Researcher: The target is a DUF1844 domain-containing protein, with the sequence MKPNDDAAMSGEPEQTPERPTPAFGTLLPMRDLAFSMLSLLIETAAGNLHSEAPPRDAAPDLREARCAIDAANALLASVKPILENEATLAIEGMLTQLQIEYVRSLSKTR

The starting nanobody, numbered sequentially along its chain, is QVQLVESGGGLVQPGGSLRLSCAASGSILYSDRLGWYRQAPGEQRESVASMNSGGITNYADSVKGRFTISRDNAKNTVALQMNSLKPEDTAVYYCHARLLGSAGFQDYWGQGTQVTVSS

Folding the sequences together gives this model.
């Protein structure tokens, strides 16, 4: 029977990391990476369309909003085959609403 | 992350009106789902009104024609106009948002605002 002298300080508290933490250098599945990138692009577009949800210290910029929307649409088109249909439909709806608001903002700046 | 804060609750007589508002610390208006839920004492939380990313609304049968959900993209708020209030509308009302985050879609809830309809 092996004594637990070395483990007496830490052996029992580590009973269960129920899910393993990804090892250093482990690649994320493209599904997870796509969600992360789409989320950031949507936040960037929204922050550049509405003064009341500002970036930390920058005014809304419609050129940044357009770029983020266009990038998000292109990314979604590329990753559609690996996303669930319901997720794809939800993200398409979000991007459509961002596009509508972008066009409204252009009309105000004419 | 995103914090939701309700306002506009209170005490009102039957037949009266209230307008609830929900403000968020991050963008909620391009969300997968926005809405209002309520929970009366001893009951389960139920959906009252919701709006999807395309703007399609759904209402509980008990509130159709009396309640209207709306959003204000410029103010980053969602609201619930409640007209013709009845005692059975008495509940805690919760703002809800389902947002795309770095880990996929996530649900966020406010802490609730009390609505009391009483003579």

Modeller: Every structure and outcome here comes from computational prediction, with no measurement of binding.

Researcher: Does the D32L variant gain or lose affinity compared with the starting design, our template?

Modeller: It is predicted to lose a great deal. The binder's Asp32, in CDR1, rests against the target's Ala90. Leucine might seem a natural partner for alanine, yet the variant finds no reliable pose, so aspartate may contribute something beyond that contact.

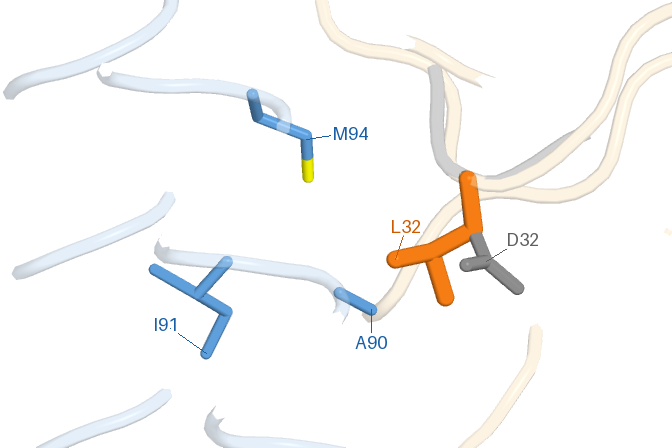
D32L near the target's Ala90, Ile91 and Met94, with the old side chain gray, the new one orange and target residues blue. These views use one predicted model apiece and draw its polar contacts as dashes; only those that persist from model to model count as bonds in the text.

Researcher: Is D32W a gain or a loss for binding?

Modeller: Seemingly a heavy loss, with no dependable placement of the binder. Tryptophan puts a large ring system where a short, charged side chain meets the target's Ala90, and there may be too little room.

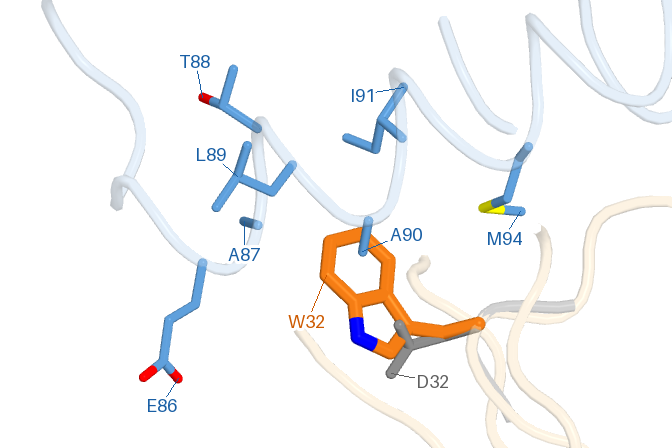
D32W beside the target's Glu86, Ala90, Ile91 and Met94.

Researcher: Is the interaction likely to be reinforced by D32F/L100F?

Modeller: No, likely badly undermined. Leu100, in the binder's CDR3, nestles among the target's Phe35, Leu38, Ser39 and Ile91, with a backbone hydrogen bond to Ser39. With both phenylalanines the pose becomes uncertain. Position 32 already appears sensitive, so this says little about Phe100 alone.

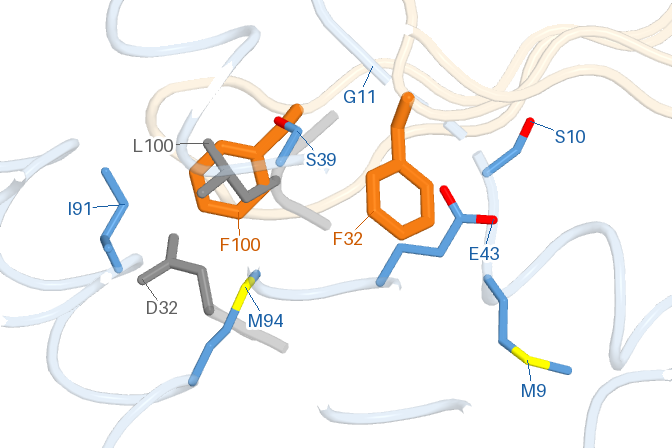
D32F/L100F with the target's Ser39, Glu43, Ile91 and Met94.

Researcher: What does L100N/S102T do to affinity?

Modeller: It sharply reduces predicted affinity, and no clear pose emerges. Asparagine brings a polar amide into Leu100's mostly hydrophobic site, while threonine adds a methyl where the binder's Ser102 meets the target's Ser36. I suspect the asparagine, but the two are not separated.

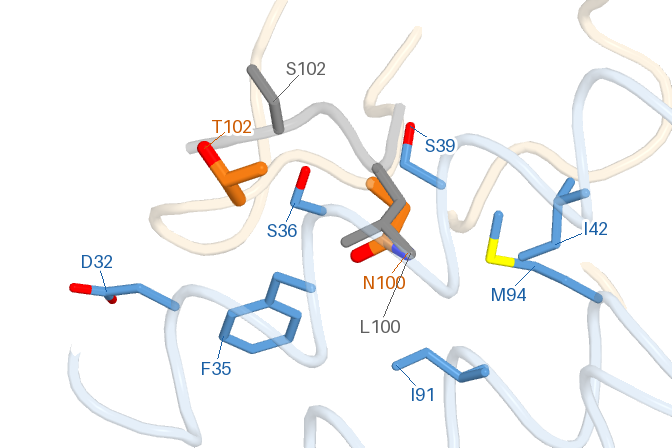
L100N/S102T near the target's Phe35, Ser36, Ser39 and Ile91.

Researcher: Does the S31T variant gain or lose affinity?

Modeller: Neither; predicted affinity is about the same, and the template stays. The binder's Ser31, in CDR1, only grazes the target's Met94. Threonine keeps the hydroxyl and does likewise, its extra methyl apparently finding little to do.

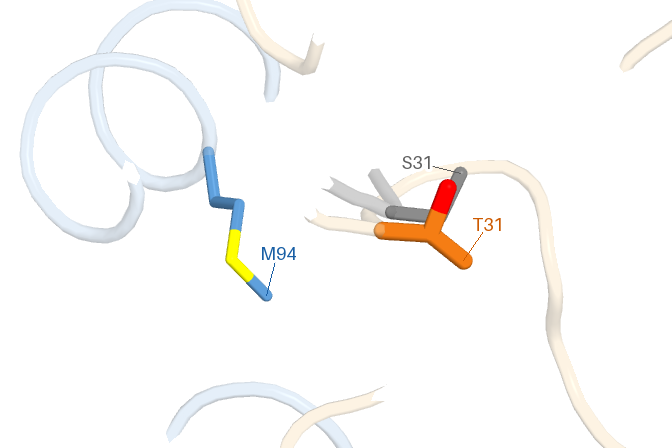
S31T beside the target's Met94.

Researcher: Would you call Y30L/S31N a gain or a loss?

Modeller: Seemingly a large loss. Tyr30, in the binder's CDR1, lies against the target's Ala46, His50, Gln97, Leu98 and Glu101, and hydrogen-bonds to His50. Leucine has neither its reach nor its hydroxyl, which may explain the unsettled pose, though Asn31 could contribute.

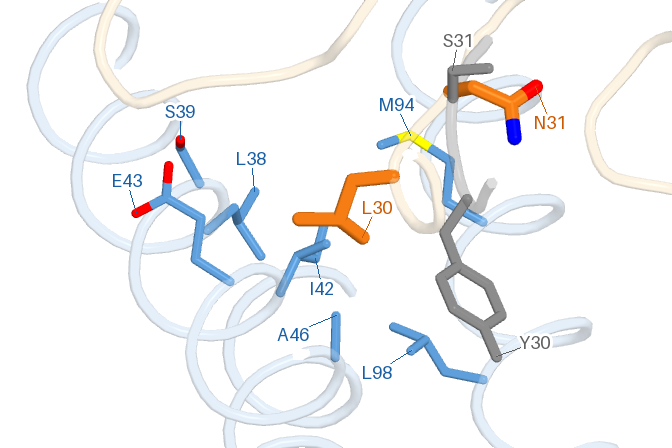
Y30L/S31N with the target's Ile42, Ala46, Met94 and Leu98.

Researcher: Is S31R/G101L likely to reinforce the interaction?

Modeller: No, likely to weaken it severely, leaving no trustworthy pose. The binder's Ser31 brushes the target's Met94, and Gly101 in CDR3 brushes its Phe35 and Ser39. Both replacements add bulk, and losing glycine also restricts the backbone. Either could be responsible.

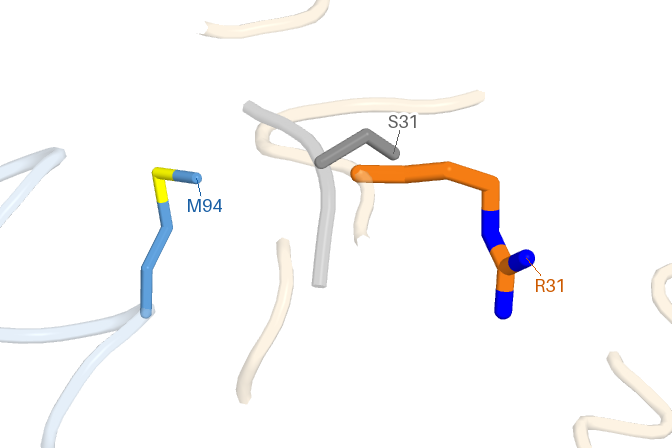
S31R beside the target's Met94.

Researcher: What does S53M do to affinity?

Modeller: It lowers it greatly in the prediction. The binder's Ser53, in CDR2, sits against the target's Met94. Two methionines can pack well together, but this variant has no convincing placement, perhaps because the gap suits only a small residue.

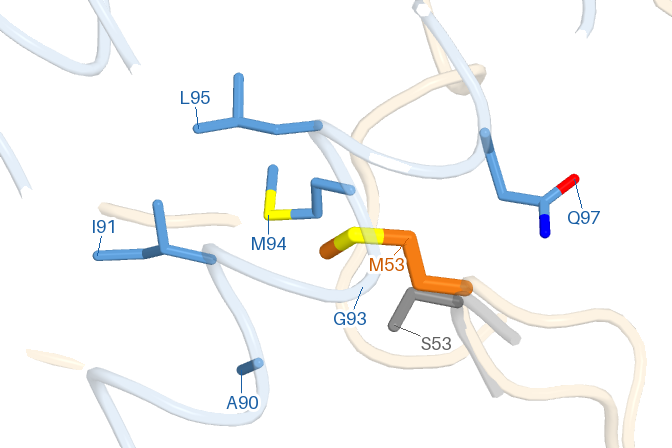
S53M near the target's Gly93, Met94 and Gln97.

Researcher: Does G104F gain or lose affinity against the template?

Modeller: It is predicted to lose affinity. Gly104, in the binder's CDR3, makes only glancing contact with the target's Phe35. A phenylalanine could in principle stack there, but the pose becomes doubtful, so the ring may crowd the loop.

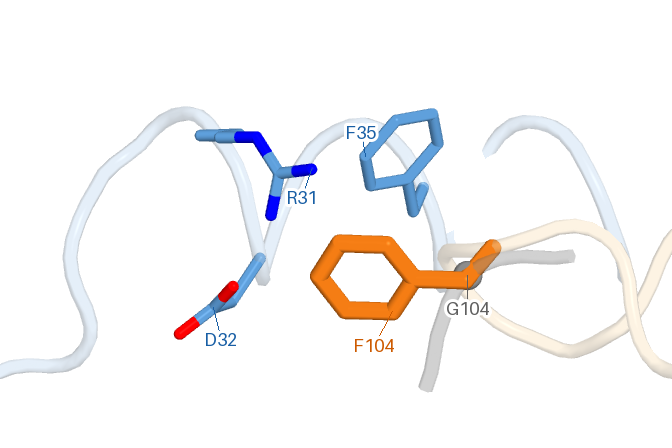
G104F beside the target's Arg31, Asp32 and Phe35.

Researcher: Is Y30F a gain or a loss, in your view?

Modeller: Seemingly a severe loss, with no secure pose. The mutation removes only the binder's Tyr30 hydroxyl, and with it the side chain's ability to hydrogen-bond to the target's His50. That suggests the bond matters in this template.

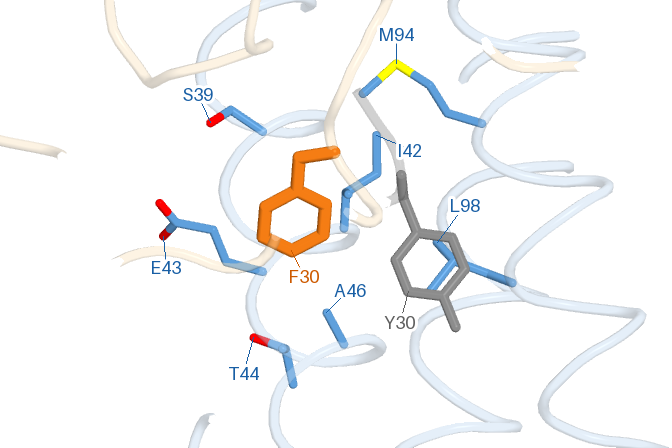
Y30F among the target's Ile42, Glu43, Ala46 and Leu98.

Researcher: Is the interaction likely to be strengthened by D32N?

Modeller: No, likely undermined, though less than with leucine or tryptophan. Asparagine keeps aspartate's size and drops its charge, and the placement is again unreliable. Both shape and charge may matter, although the contact with the target's Ala90 does not explain why charge would.

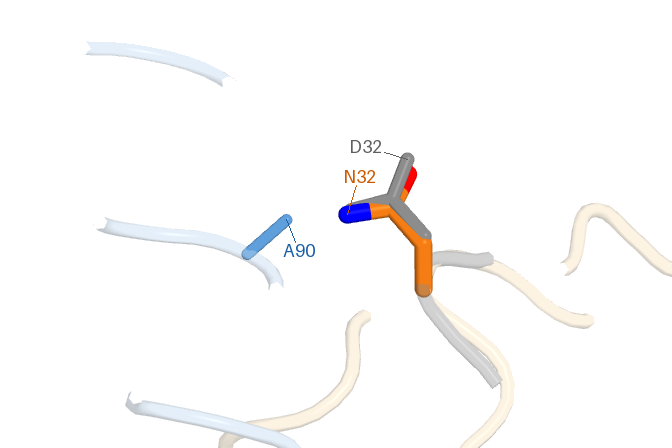
D32N next to the target's Ala90.

Researcher: What effect does F105L have on affinity?

Modeller: It raises predicted affinity, and this variant becomes the template. Phe105, in the binder's CDR3, covers the target's Ala87, Ala90, Ile91 and Met94, whereas leucine keeps only Ala90. However, the binder's Arg98 gains a salt bridge to the target's Glu86, and Leu100 reaches Met94, while Tyr30 leaves Glu101. The smaller side chain may let its neighbours settle more favorably.

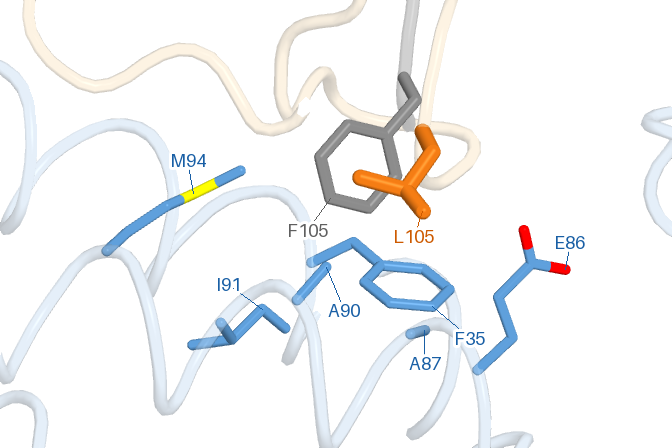
F105L with the target's Glu86, Ala87, Ala90, Ile91 and Met94.

Researcher: Does the Y30M/S102K variant gain or lose affinity?

Modeller: It gains in the prediction, so both mutations carry forward. The binder shifts: Tyr30 lay on the target's Ala46, Gln97 and Leu98, but flexible Met30 lies on Ser39, Ile42 and Glu43. Lys102 rests on the target's Ser36 and Leu40, where serine made only light contact.

The binder's Leu29 now meets the target's Leu98, and framework Asn73 hydrogen-bonds to Glu101, although Leu100 loses Leu38 and its bond to Ser39. Tyrosine seems dispensable in this new arrangement, but neither mutation can take the credit alone.

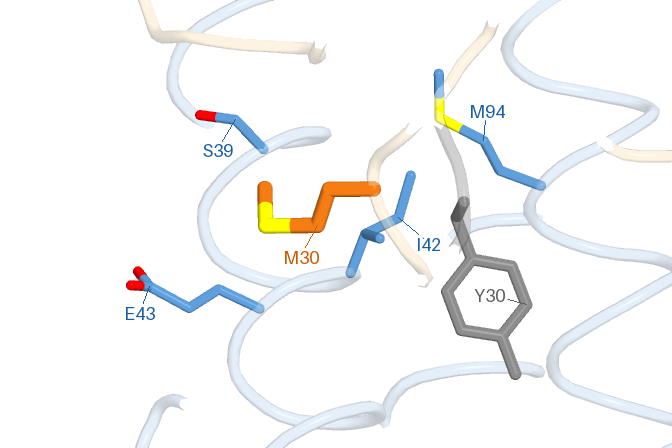
Y30M beside the target's Ser39, Ile42, Glu43 and Met94.

Researcher: Is D32E/R33N a gain or a loss?

Modeller: Seemingly a loss. Like the binder's Asp32, Glu32 touches the target's Ala90 and sits near the like-charged Glu86. Position 33 in CDR1 has no lasting target contact either way, and the binder's Ser53 even gains a hydrogen bond to the Ala90 backbone. These contacts do not explain the decline.

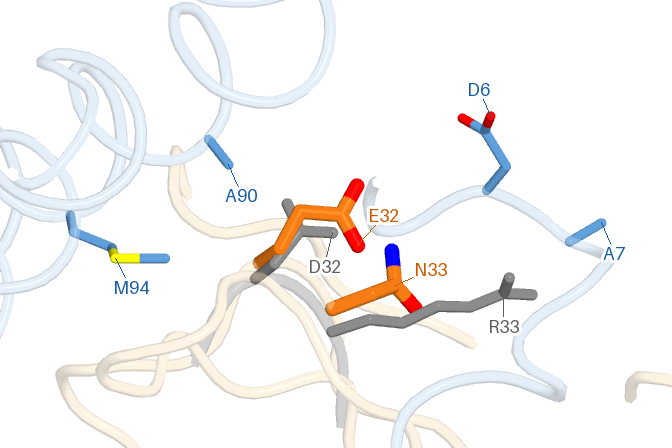
D32E/R33N near the target's Asp6, Ala7, Ala90 and Met94.

Researcher: Is L100K/L105G likely to reinforce binding?

Modeller: No, likely to damage it badly, and no credible pose remains. Lysine brings a charge to where the binder's Leu100 meets the target's Phe35, Ser39, Ile91 and Met94, and glycine removes the side chain resting on Ala90. Both plausibly cost hydrophobic packing.

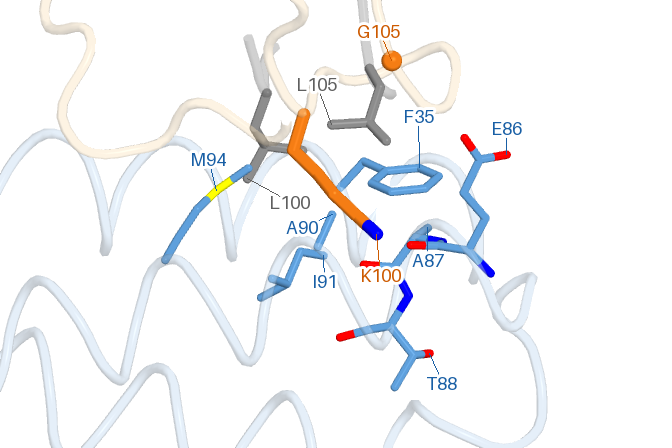
L100K/L105G with the target's Phe35, Ala90, Ile91 and Met94.

Researcher: What does G104S/D107N do to affinity?

Modeller: It raises modelled affinity, and the pair enters the template. In CDR3, Ser104 skims the target's Phe35 as glycine did, and Asn107 lightly touches its Asp5, where aspartate had no steady partner. Removing a negative charge may ease that approach, but neither mutation is isolated.

The pose shifts too. The binder's Gly101 and Ala103 form backbone hydrogen bonds to the target's Ser39 and Arg31, respectively. Leu100 picks up Ile42 as Met30 releases it, and Lys102 leaves Ser36.

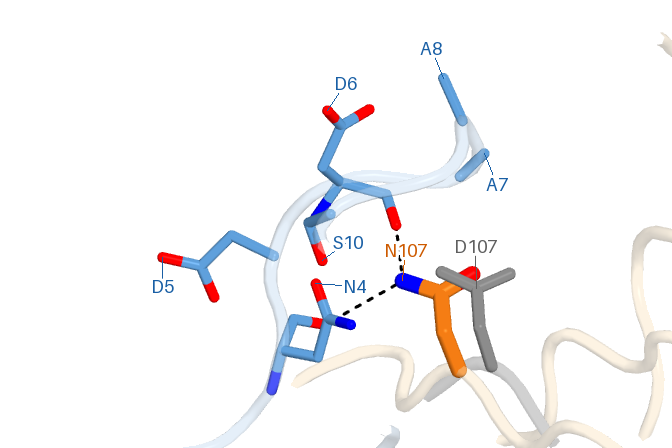
D107N near the target's Asn4, Asp5 and Asp6.

Researcher: Does S104G/L105F gain or lose affinity?

Modeller: Neither; computed affinity is roughly conserved, so the template keeps Ser104 and Leu105. Gly104 still grazes the target's Phe35, while Phe105 again covers Ala87, Ala90, Ile91 and Met94. Other contacts trade places: Ile42 passes from the binder's Leu100 back to Met30, and Gly101 loses its bond to Ser39. Gains and losses may simply cancel.

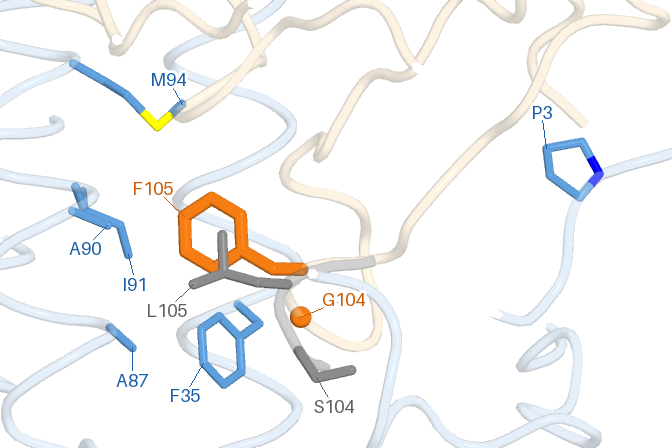
S104G/L105F with the target's Phe35, Ala87, Ala90, Ile91 and Met94.

Researcher: Would L105F/Y108R be a gain or a loss?

Modeller: Seemingly a major loss. The binder adopts a different pose, with Phe105 on the target's Ile42, Glu43 and Met94 instead of Ala90. Position 108, in CDR3, has no stable target contact as tyrosine or arginine. Since Phe105 is tolerated in other variants, Arg108 may be disturbing the loop, though it is not tested alone.

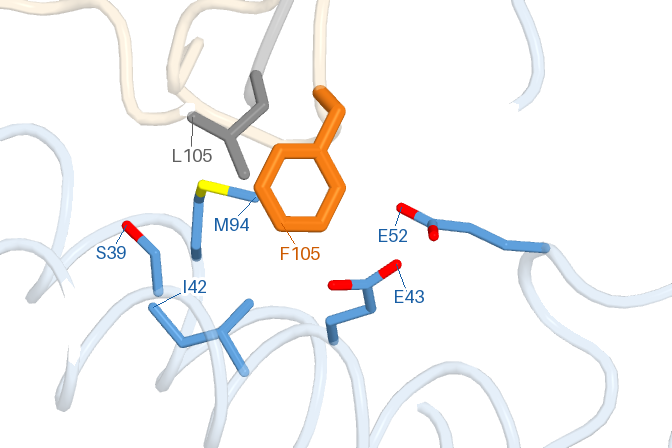
L105F beside the target's Ile42, Glu43 and Met94.

Researcher: Is the interaction likely to be reinforced by L29W/S53N?

Modeller: No, likely much weakened. The binder's Leu29, in CDR1, fits against the target's Ala46, Leu98 and Glu101, whereas tryptophan only brushes Glu52. Asn53 presses on the target's Gly93, which serine just skimmed. The binder shifts, and its framework loses the Asn73 bond to Glu101 and the Ala74 contact with His50. Added bulk at either position could be displacing it.

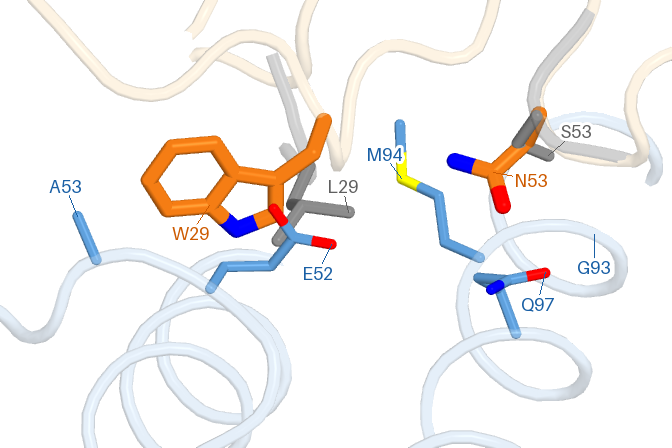
L29W/S53N near the target's Glu52, Gly93, Met94 and Gln97.

Researcher: Which design comes out best overall?

Modeller: The one carrying Y30M/S102K/G104S/F105L/D107N, which is predicted to bind far better than the start, with a confidently modelled interface. Its sequence is QVQLVESGGGLVQPGGSLRLSCAASGSILMSDRLGWYRQAPGEQRESVASMNSGGITNYADSVKGRFTISRDNAKNTVALQMNSLKPEDTAVYYCHARLLGKASLQNYWGQGTQVTVSS

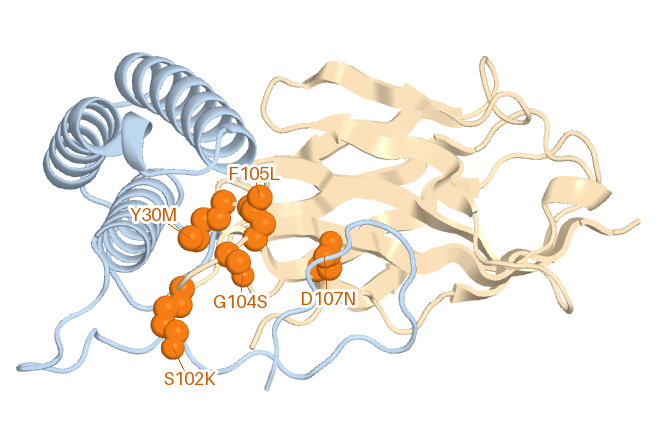
The whole final complex, with the target pale blue, the binder pale orange and the side chains that differ from the start as orange spheres.

Researcher: What does this target want from a binder?

Modeller: The predictions favor moderately sized aliphatic side chains against its helices. The binder's Leu100 sits among the target's Phe35, Ser39, Ile42, Ile91 and Met94. Leu29 covers Ala46, Leu98 and Glu101, Met30 lies along Ser39 and Glu43, and Leu105 rests on Ala90, though phenylalanine can serve there too.

They also favor polar links around that packing: the binder's Arg98 paired with the target's Glu86, Asn73 bonded to Glu101, and the backbone of Gly101 and Ala103 bonded to Ser39 and Arg31. The framework adds further support, with Ala74 on the target's His50, Asn76 on Ala53 and Pro54, and Trp109 on Met9.

In the binder, they favor keeping aspartate at 32 and small residues at 53 and 104. Variants with extra bulk at 29 or 101, or a replacement for Leu100 or Tyr108, also fare poorly, although each carries a second mutation. Above all, the predictions argue against adding a large hydrophobic side chain just because a hydrophobic target residue is nearby.